Student: The target is a CYTH domain-containing protein from Flavobacteriaceae.

Target sequence: MNVQTKYLEKIKAEKIFIDIYTDCFEESLYGFLVDFNDEFILLEKFTDLGQVDGISILKRENISRIRWAGNEIETASNFAHQEKKLKNIGDLKIDTISCILKTVQRTFGYVNISIQHVDNKACFIGEIEDMDEETVVMNEYGTYLSLDRKMLLLAMEDITKIEAGGHYEENLNKLFHKGS

Starting minibinder: SNEAAADQAIAEINREHNLSEEQIQDLQDLARAVMAYARENDLEIHLLLPYLEMQNGKEIPGALVLVADEDGEEFVLQSRIIDGEIVVSRKQN

Predicted complex (target, then binder):
């Protein structure tokens, strides 16, 4: 077992609150490590105020730094340990991007897809219509520049992050389901 | 506050879309109208989405709002400008 895997196992087993970075995308996230394998990490995500804000599934190769301990992180950790846990995140399968998309969609009813090598500011929230090994097709929720839901085709190889269960995502899902 | 959130949402649209002063004022008025409606009807605002919609080559402002009543039932309100007047209505399923 290499040093990184040893410490990821420790972080997971001891439920250590972490600050995780994908510096190539200029992003950091707070949360608990729920599961990982050679390719992916599943994080229960939290705000900087220690409030649960969904899940994030990241490619392990894009992670540049993981921090824990210290006064700043411990303060957020205390609030985060007191929060209600997301239900059913143990049902998520993180073996492949396809498994991730299928199980996230089944669990939350939608997905939030990022393609951070192409555009690190873009994300696409909506429902998967079809997919194969190379392609995913989804029906996007509307944005502030368009109310119309659109069909979107993405290359599976461009996907860097899959999220769901956050406050914005949950309310956006409700907006488009209750207003249809 | 809901007014601060609305102002921030409109500022985000302006950064990406270069709104005219009239468009900014319309979006503010549409957001205020739906917030006033929610207050008058004891509705909690969960998500406010001001928008511009392209219709027949024109950018039409509006706002969608996810609200909850006292029983926790959620539904969507919409504000639009119709014949020079702001109309707030429940969006039909």
């Amino acid at each position: 077992m290499n040093v990184q895997t040893k410490y990821l196992e420790k972080i997971k087993a001891e439920k250590i609150f972490i600050d995780i970075y994908t510096d190539c995308f200029e992003e950091s996230l707070y949360g608990f490590l729920v599961d990982f394998n050679d390719e992916f990490i599943l994080l229960e995500k939290f705000t900087d105020l220690g409030q649960v804000d969904g899940i994030s599934i990241l490619k392990r190769e894009n992670i540049s730094r993981i921090r824990w301990a210290g006064n700043e992180i411990e303060t957020a950790s205390n609030f985060a340990h007191q929060e209600k846990k997301l239900k059913n995140i143990g049902d998520l399968k993180i073996d492949t991007i396809s498994c991730i998309l299928k199980t996230v969609q089944r669990t939350f009813g939608y997905v939030n897809i990022s393609i951070q090598h192409v555009d690190n500011k873009a994300c696409f929230i909506g429902e998967i219509e079809d997919m194969d090994e190379e392609t995913v097709v989804m029906n996007e929720y509307g944005t502030y520049l368009s109310l119309d839901r659109k069909m979107l085709l993405l290359a599976m190889e461009d996907i860097t992050k899959i999220e769901a269960g956050g406050h914005y995502e949950e309310n956006l899902n409700k907006l488009f389901h209750k207003g249809s | 506050s809901n007014e601060a959130a609305a102002d921030q949402a409109i500022a985000e649209i302006n950064r990406e879309h270069n709104l005219s002063e009239e468009q900014i004022q319309d979006l503010q008025d549409l957001a205020r109208a739906v917030m006033a409606y929610a207050r008058e009807n004891d509705l909690e605002i969960h998500l406010l989405l001001p928008y511009l919609e392209m219709q027949n080559g024109k950018e039409i402002p509006g706002a969608l709002v996810l609200v909850a009543d006292e029983d926790g039932e959620e539904f969507v309100l919409q504000s639009r400008i119709i014949d020079g007047e702001i109309v707030v209505s429940r969006k039909q399923n």

All structures and binding effects here are computed predictions, not laboratory measurements.

Is the p.His46Tyr mutant worse at binding the target than the starting design?

Tutor: No, it is predicted to be about equivalent. Binder residue 46, on the first strand, makes a backbone hydrogen bond to target Asn171 with either side chain, which may explain the tolerance. The starting design remains the parent sequence.

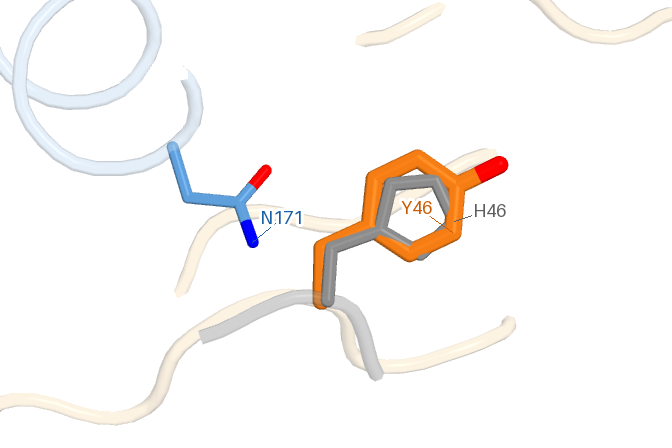
The p.His46Tyr mutation beside target Asn171, with the old side chain gray, the new one orange and the target blue. The close-ups each come from a single predicted structure, whose polar contacts are dashed; the text goes by what most predictions agree on, which may be fewer bonds.

Student: Does p.Asn14Gly/p.Leu47Phe weaken or strengthen binding?

Tutor: It strengthens predicted binding, and this mutant becomes the parent sequence. On the binder's first strand, Phe47 keeps leucine's contacts with target Tyr168, Asn171 and Leu175, though not Leu172. Binder position 14, in the first helix, has no lasting contact either way. Elsewhere, binder Leu19 reaches target Leu145 and binder Pro50 meets target Tyr144, while binder His46 loses its hydrogen bond. An aromatic ring may suit this largely hydrophobic helical patch, but neither mutation is tested alone.

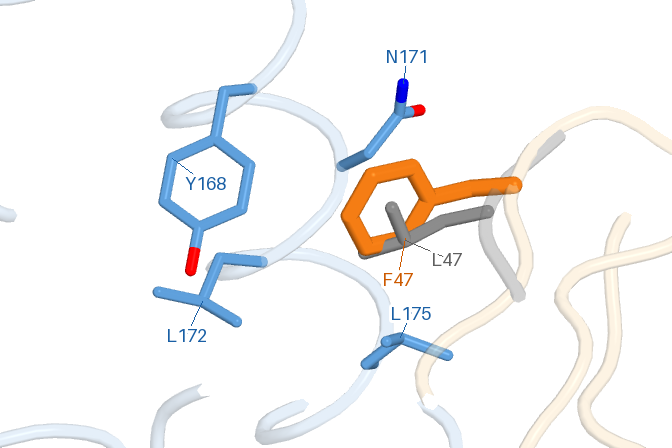
The p.Leu47Phe mutation with target Tyr168, Asn171, Leu172 and Leu175.

Student: Is binding lost with p.Ile13Lys/p.Asp26Ser?

Tutor: No, it is predicted to be preserved. In the binder's first helix, Lys13 rests against target Tyr144 and Leu145 as isoleucine does, presumably through its hydrocarbon stem. Position 26, in its second helix, has no regular partner before or after. Other contacts come and go, and the parent sequence stays.

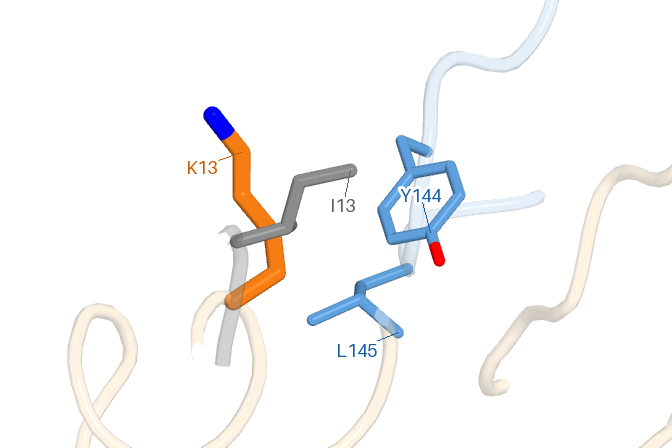
The p.Ile13Lys mutation with target Tyr144 and Leu145.

Student: Characterise the effect of p.Leu48Ala/p.Leu66Ile on binding.

Tutor: Favourable: modelled binding improves, and both mutations are kept. On the binder's second strand, Leu66 contacts only target Lys174, whereas Ile66 also meets Asn171 and Leu175. First-strand residue 48 only grazes target Tyr144 in either form. Binder Pro50 gains target Leu145, and binder Ile13 leaves target Tyr144. Branching nearer the backbone may fit the target helix better, though the alanine could also contribute.

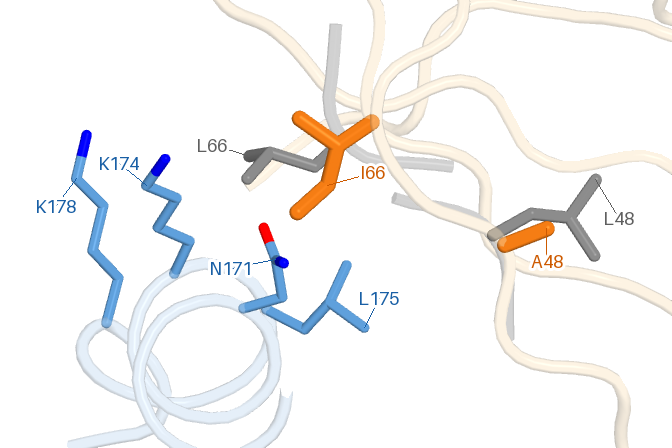
The p.Leu48Ala/p.Leu66Ile mutations with target Asn171, Lys174, Leu175 and Lys178.

Student: Would p.Ile13Arg bind any differently from the parent sequence?

Tutor: Yes, far more strongly in the prediction, so it is carried forward. Binder Ile13 by now has no stable contact, but Arg13 lies against target Tyr144. Binder His17 joins it there, and binder Leu52 gains a backbone hydrogen bond with target Leu145, although binder Leu49 and Pro50 shed some packing. Arginine's flat, charged tip plausibly suits the aromatic ring. Charge alone may not suffice, since lysine brings no gain in the earlier double mutant.

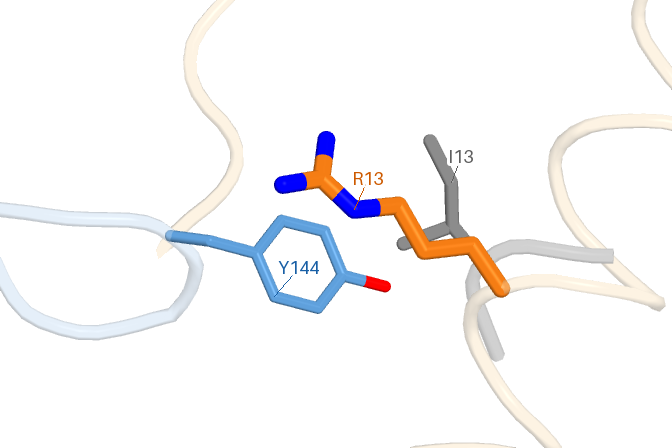
The p.Ile13Arg mutation with target Tyr144.

Student: Assess whether p.Glu74Val is likely to gain or lose affinity.

Tutor: It is predicted to lose a great deal. Glu74, on the binder's third strand, lies against target Lys174 and forms a salt bridge with it. Valine is short and uncharged, so losing that pairing is the likely cause, but the mutant cannot be placed reliably on the target. Glutamate stays.

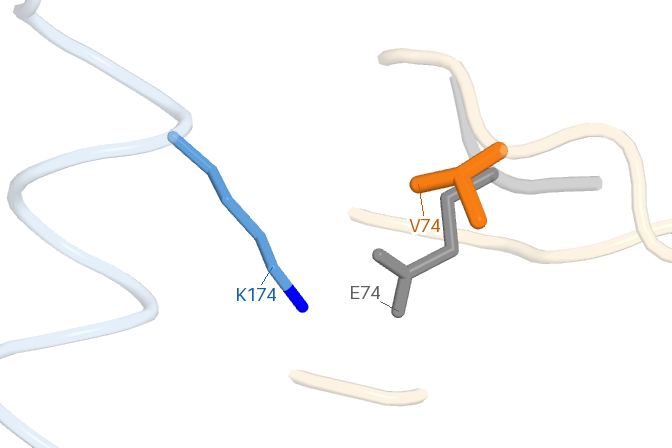
The p.Glu74Val mutation, overlaid on the parent's pose, with target Lys174.

Student: Is p.Leu49Arg/p.Glu74Gln worse at binding than the parent sequence?

Tutor: Yes, it is predicted to be much worse. In the parent, first-strand Leu49 nestles among target Thr143, Leu172, Leu175 and Phe176. Arginine would bring charge into that greasy patch, while glutamine removes the charge that pairs with target Lys174. Either could be responsible, and there is no trustworthy model of this complex.

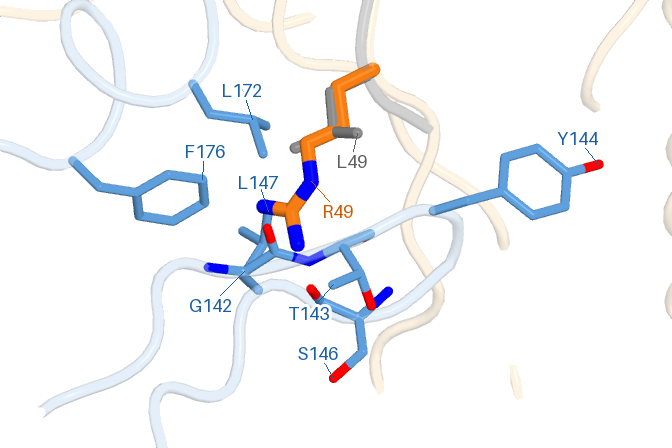
The p.Leu49Arg mutation, overlaid on the parent's pose, with target residues including Thr143, Leu172 and Phe176.

Student: Does p.Leu19Ile/p.Glu74Ser weaken or strengthen binding?

Tutor: It sharply weakens computed binding. Binder loop residue 19 goes from resting on target Leu145 to merely brushing it, and binder Ser74 loses both the packing and the salt bridge with target Lys174. That again suggests the glutamate matters, although the loop mutation may share the blame.

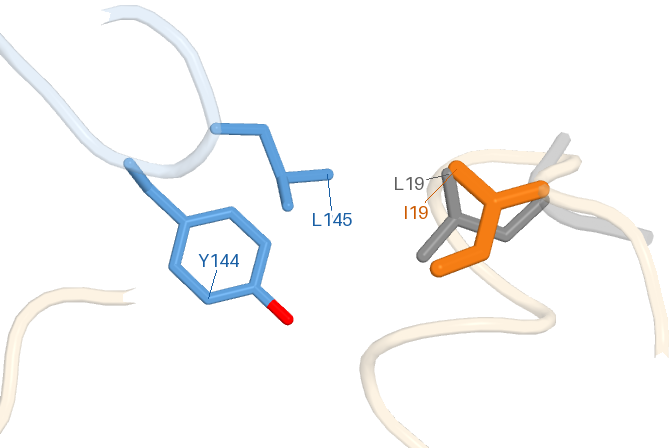
The p.Leu19Ile mutation with target Tyr144 and Leu145.

Student: Is binding lost with p.Phe47Tyr/p.Leu52Ala?

Tutor: Yes, predicted binding declines steeply. Binder Tyr47 keeps target Tyr168, Asn171 and Leu175 but loses Leu172, while first-strand Ala52 retains the backbone bond to target Leu145. Such modest changes hardly explain the drop. The added hydroxyl may be awkward to bury, or alanine may support the binder's fold less well.

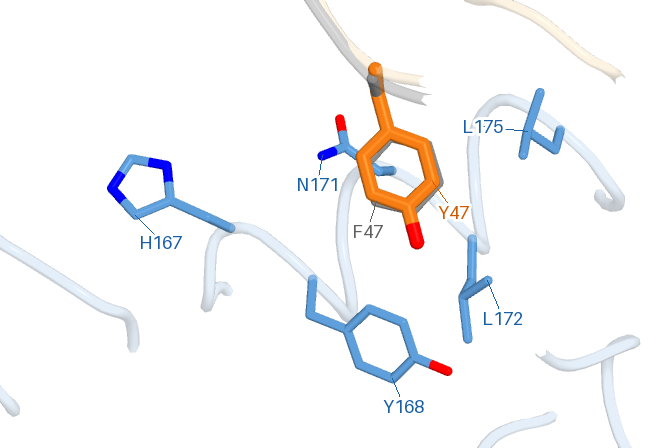
The p.Phe47Tyr mutation with target His167, Tyr168, Asn171, Leu172 and Leu175.

Student: Characterise the effect of p.Arg13Leu.

Tutor: Very unfavourable: modelled binding suffers badly. Binder Leu13 fails to hold arginine's contact with target Tyr144, and binder His17 loses that ring too, although binder Leu49 picks it up. Binder Phe47 also leaves target Leu172. As with isoleucine, a purely hydrophobic side chain seems a poor substitute for arginine.

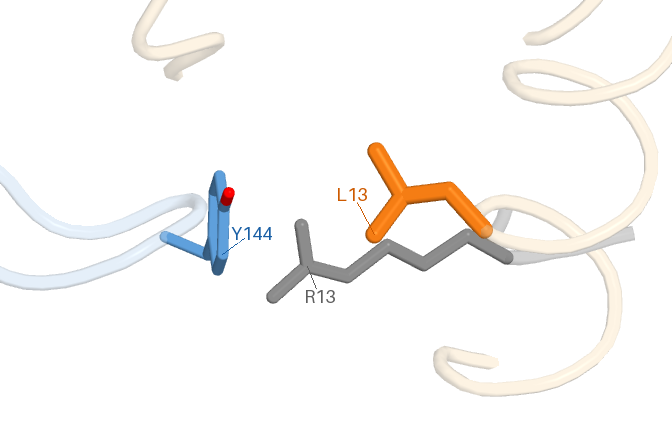
The p.Arg13Leu mutation with target Tyr144.

Student: Would p.Tyr51Leu/p.Ile66Leu bind any differently from the parent sequence?

Tutor: Yes, it is expected to bind more weakly. The binder's first-strand Tyr51 leans on target Leu147, whereas leucine only skims target Thr143, Leu145 and Ser146. Binder Leu66 again reaches just target Lys174. The binder shifts, its Leu52 loses the backbone bond, and its Leu64 trades target Leu147 for Phe176. Both mutations appear to loosen packing, but their effects cannot be separated.

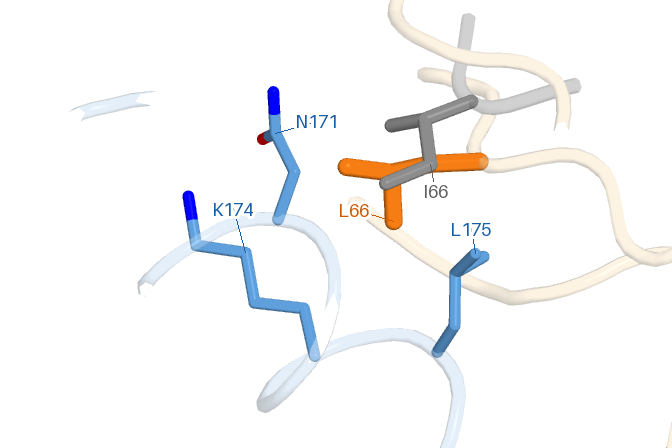
The p.Ile66Leu mutation with target Asn171, Lys174 and Leu175.

Student: Is p.Arg13Met/p.Tyr51Trp likely to gain or lose affinity?

Tutor: A large loss is predicted. Binder Trp51 still meets target Leu147, but binder Met13 gives up target Tyr144 and scarcely reaches Leu145. Binder Leu52 also loses its backbone bond. This fits a preference for arginine, though tryptophan's bulk may hurt as well.

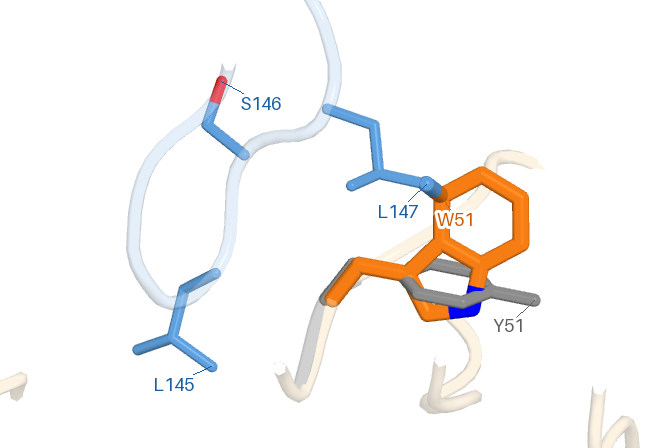
The p.Tyr51Trp mutation with target Leu145, Ser146 and Leu147.

Student: Is p.Ile66Phe worse at binding than the parent sequence?

Tutor: Yes, far worse by prediction. Binder Ile66 fits against target Asn171, Lys174 and Leu175, whereas the mutant finds no dependable binding arrangement. The ring is probably too large, and the leucine mutant suggests that shape matters here too.

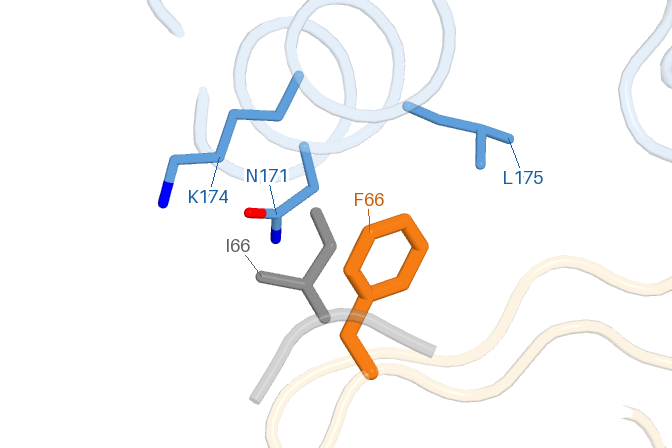
The p.Ile66Phe mutation, overlaid on the parent's pose, with target Asn171, Lys174 and Leu175.

Student: Does p.Pro50Val/p.Tyr51Gln weaken or strengthen binding?

Tutor: It greatly weakens predicted binding. The binder's first-strand Pro50 sits against target Tyr144 and shares a backbone hydrogen bond with target Leu145; valine only grazes both. Binder Gln51 still contacts target Leu147. Binder His17, Leu19 and Phe47 lose contacts, while its Leu49 and Asn93 gain some. Proline may hold the strand in shape for pairing, but losing the neighbouring aromatic ring could also matter.

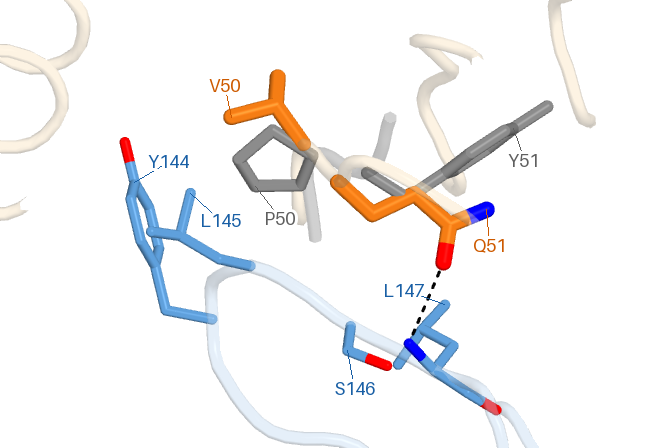
The p.Pro50Val/p.Tyr51Gln mutations with target Tyr144, Leu145, Ser146 and Leu147.

Student: Is binding lost with p.Leu64Thr?

Tutor: Yes, computed binding falls heavily. Leu64, on the binder's second strand, spans target Leu147 and Leu175, but threonine reaches only Leu175. It is probably too short and polar to bridge the target's loop and helix. The parent sequence stands.

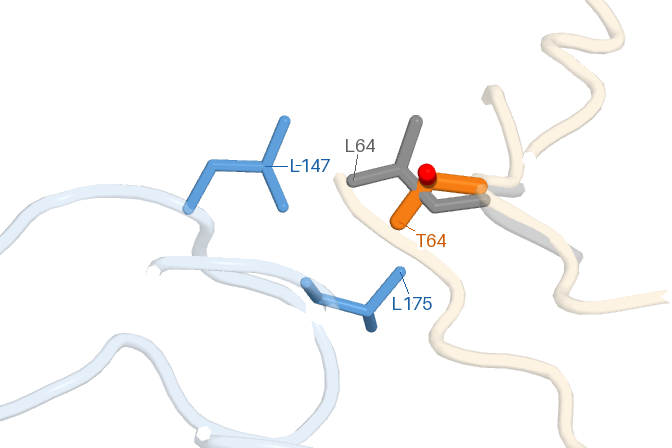
The p.Leu64Thr mutation with target Leu147 and Leu175.

Student: Which design is best overall?

Tutor: The one carrying p.Ile13Arg/p.Asn14Gly/p.Leu47Phe/p.Leu48Ala/p.Leu66Ile. It is predicted to bind far better than the start, with a confidently modelled interface.

Its sequence is: SNEAAADQAIAERGREHNLSEEQIQDLQDLARAVMAYARENDLEIHFALPYLEMQNGKEIPGALVIVADEDGEEFVLQSRIIDGEIVVSRKQN

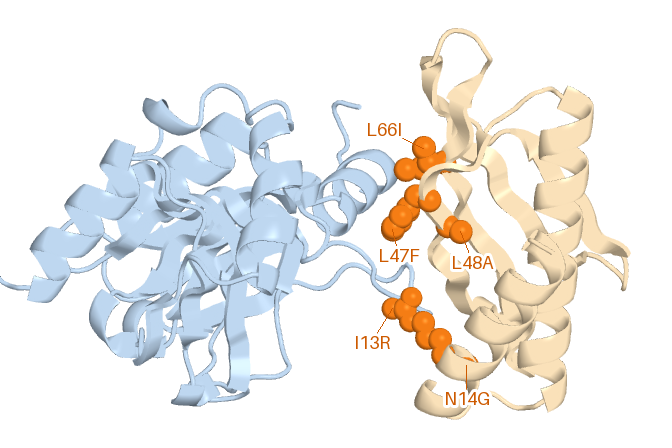
The whole final complex, with the target pale blue, the binder pale orange and side chains that differ from the start as orange spheres.

Student: What does this target want from a binder?

Tutor: The predictions favor gripping both a loop and a helix. At the target loop, Thr143 to Leu147, they favor binder Arg13 against the tyrosine ring, supported by binder His17 and Leu19. Binder Pro50 and Leu52 pair with the backbone of target Leu145, and binder Tyr51 covers target Leu147.

Along the target helix, they favor well-fitted hydrophobic side chains on the binder: aromatic Phe47, aliphatic Leu49, beta-branched Ile66, and Leu64 reaching across to the loop. Binder Glu74 supplies a negative charge for target Lys174.

Single mutations give the clearest warnings: avoid leucine or isoleucine at binder position 13, a short polar residue at 64, a bulky ring at 66 and loss of the acid at 74. Paired mutations argue less certainly against a hydroxyl on the ring at 47, charge at 49, and replacing Pro50 or Tyr51.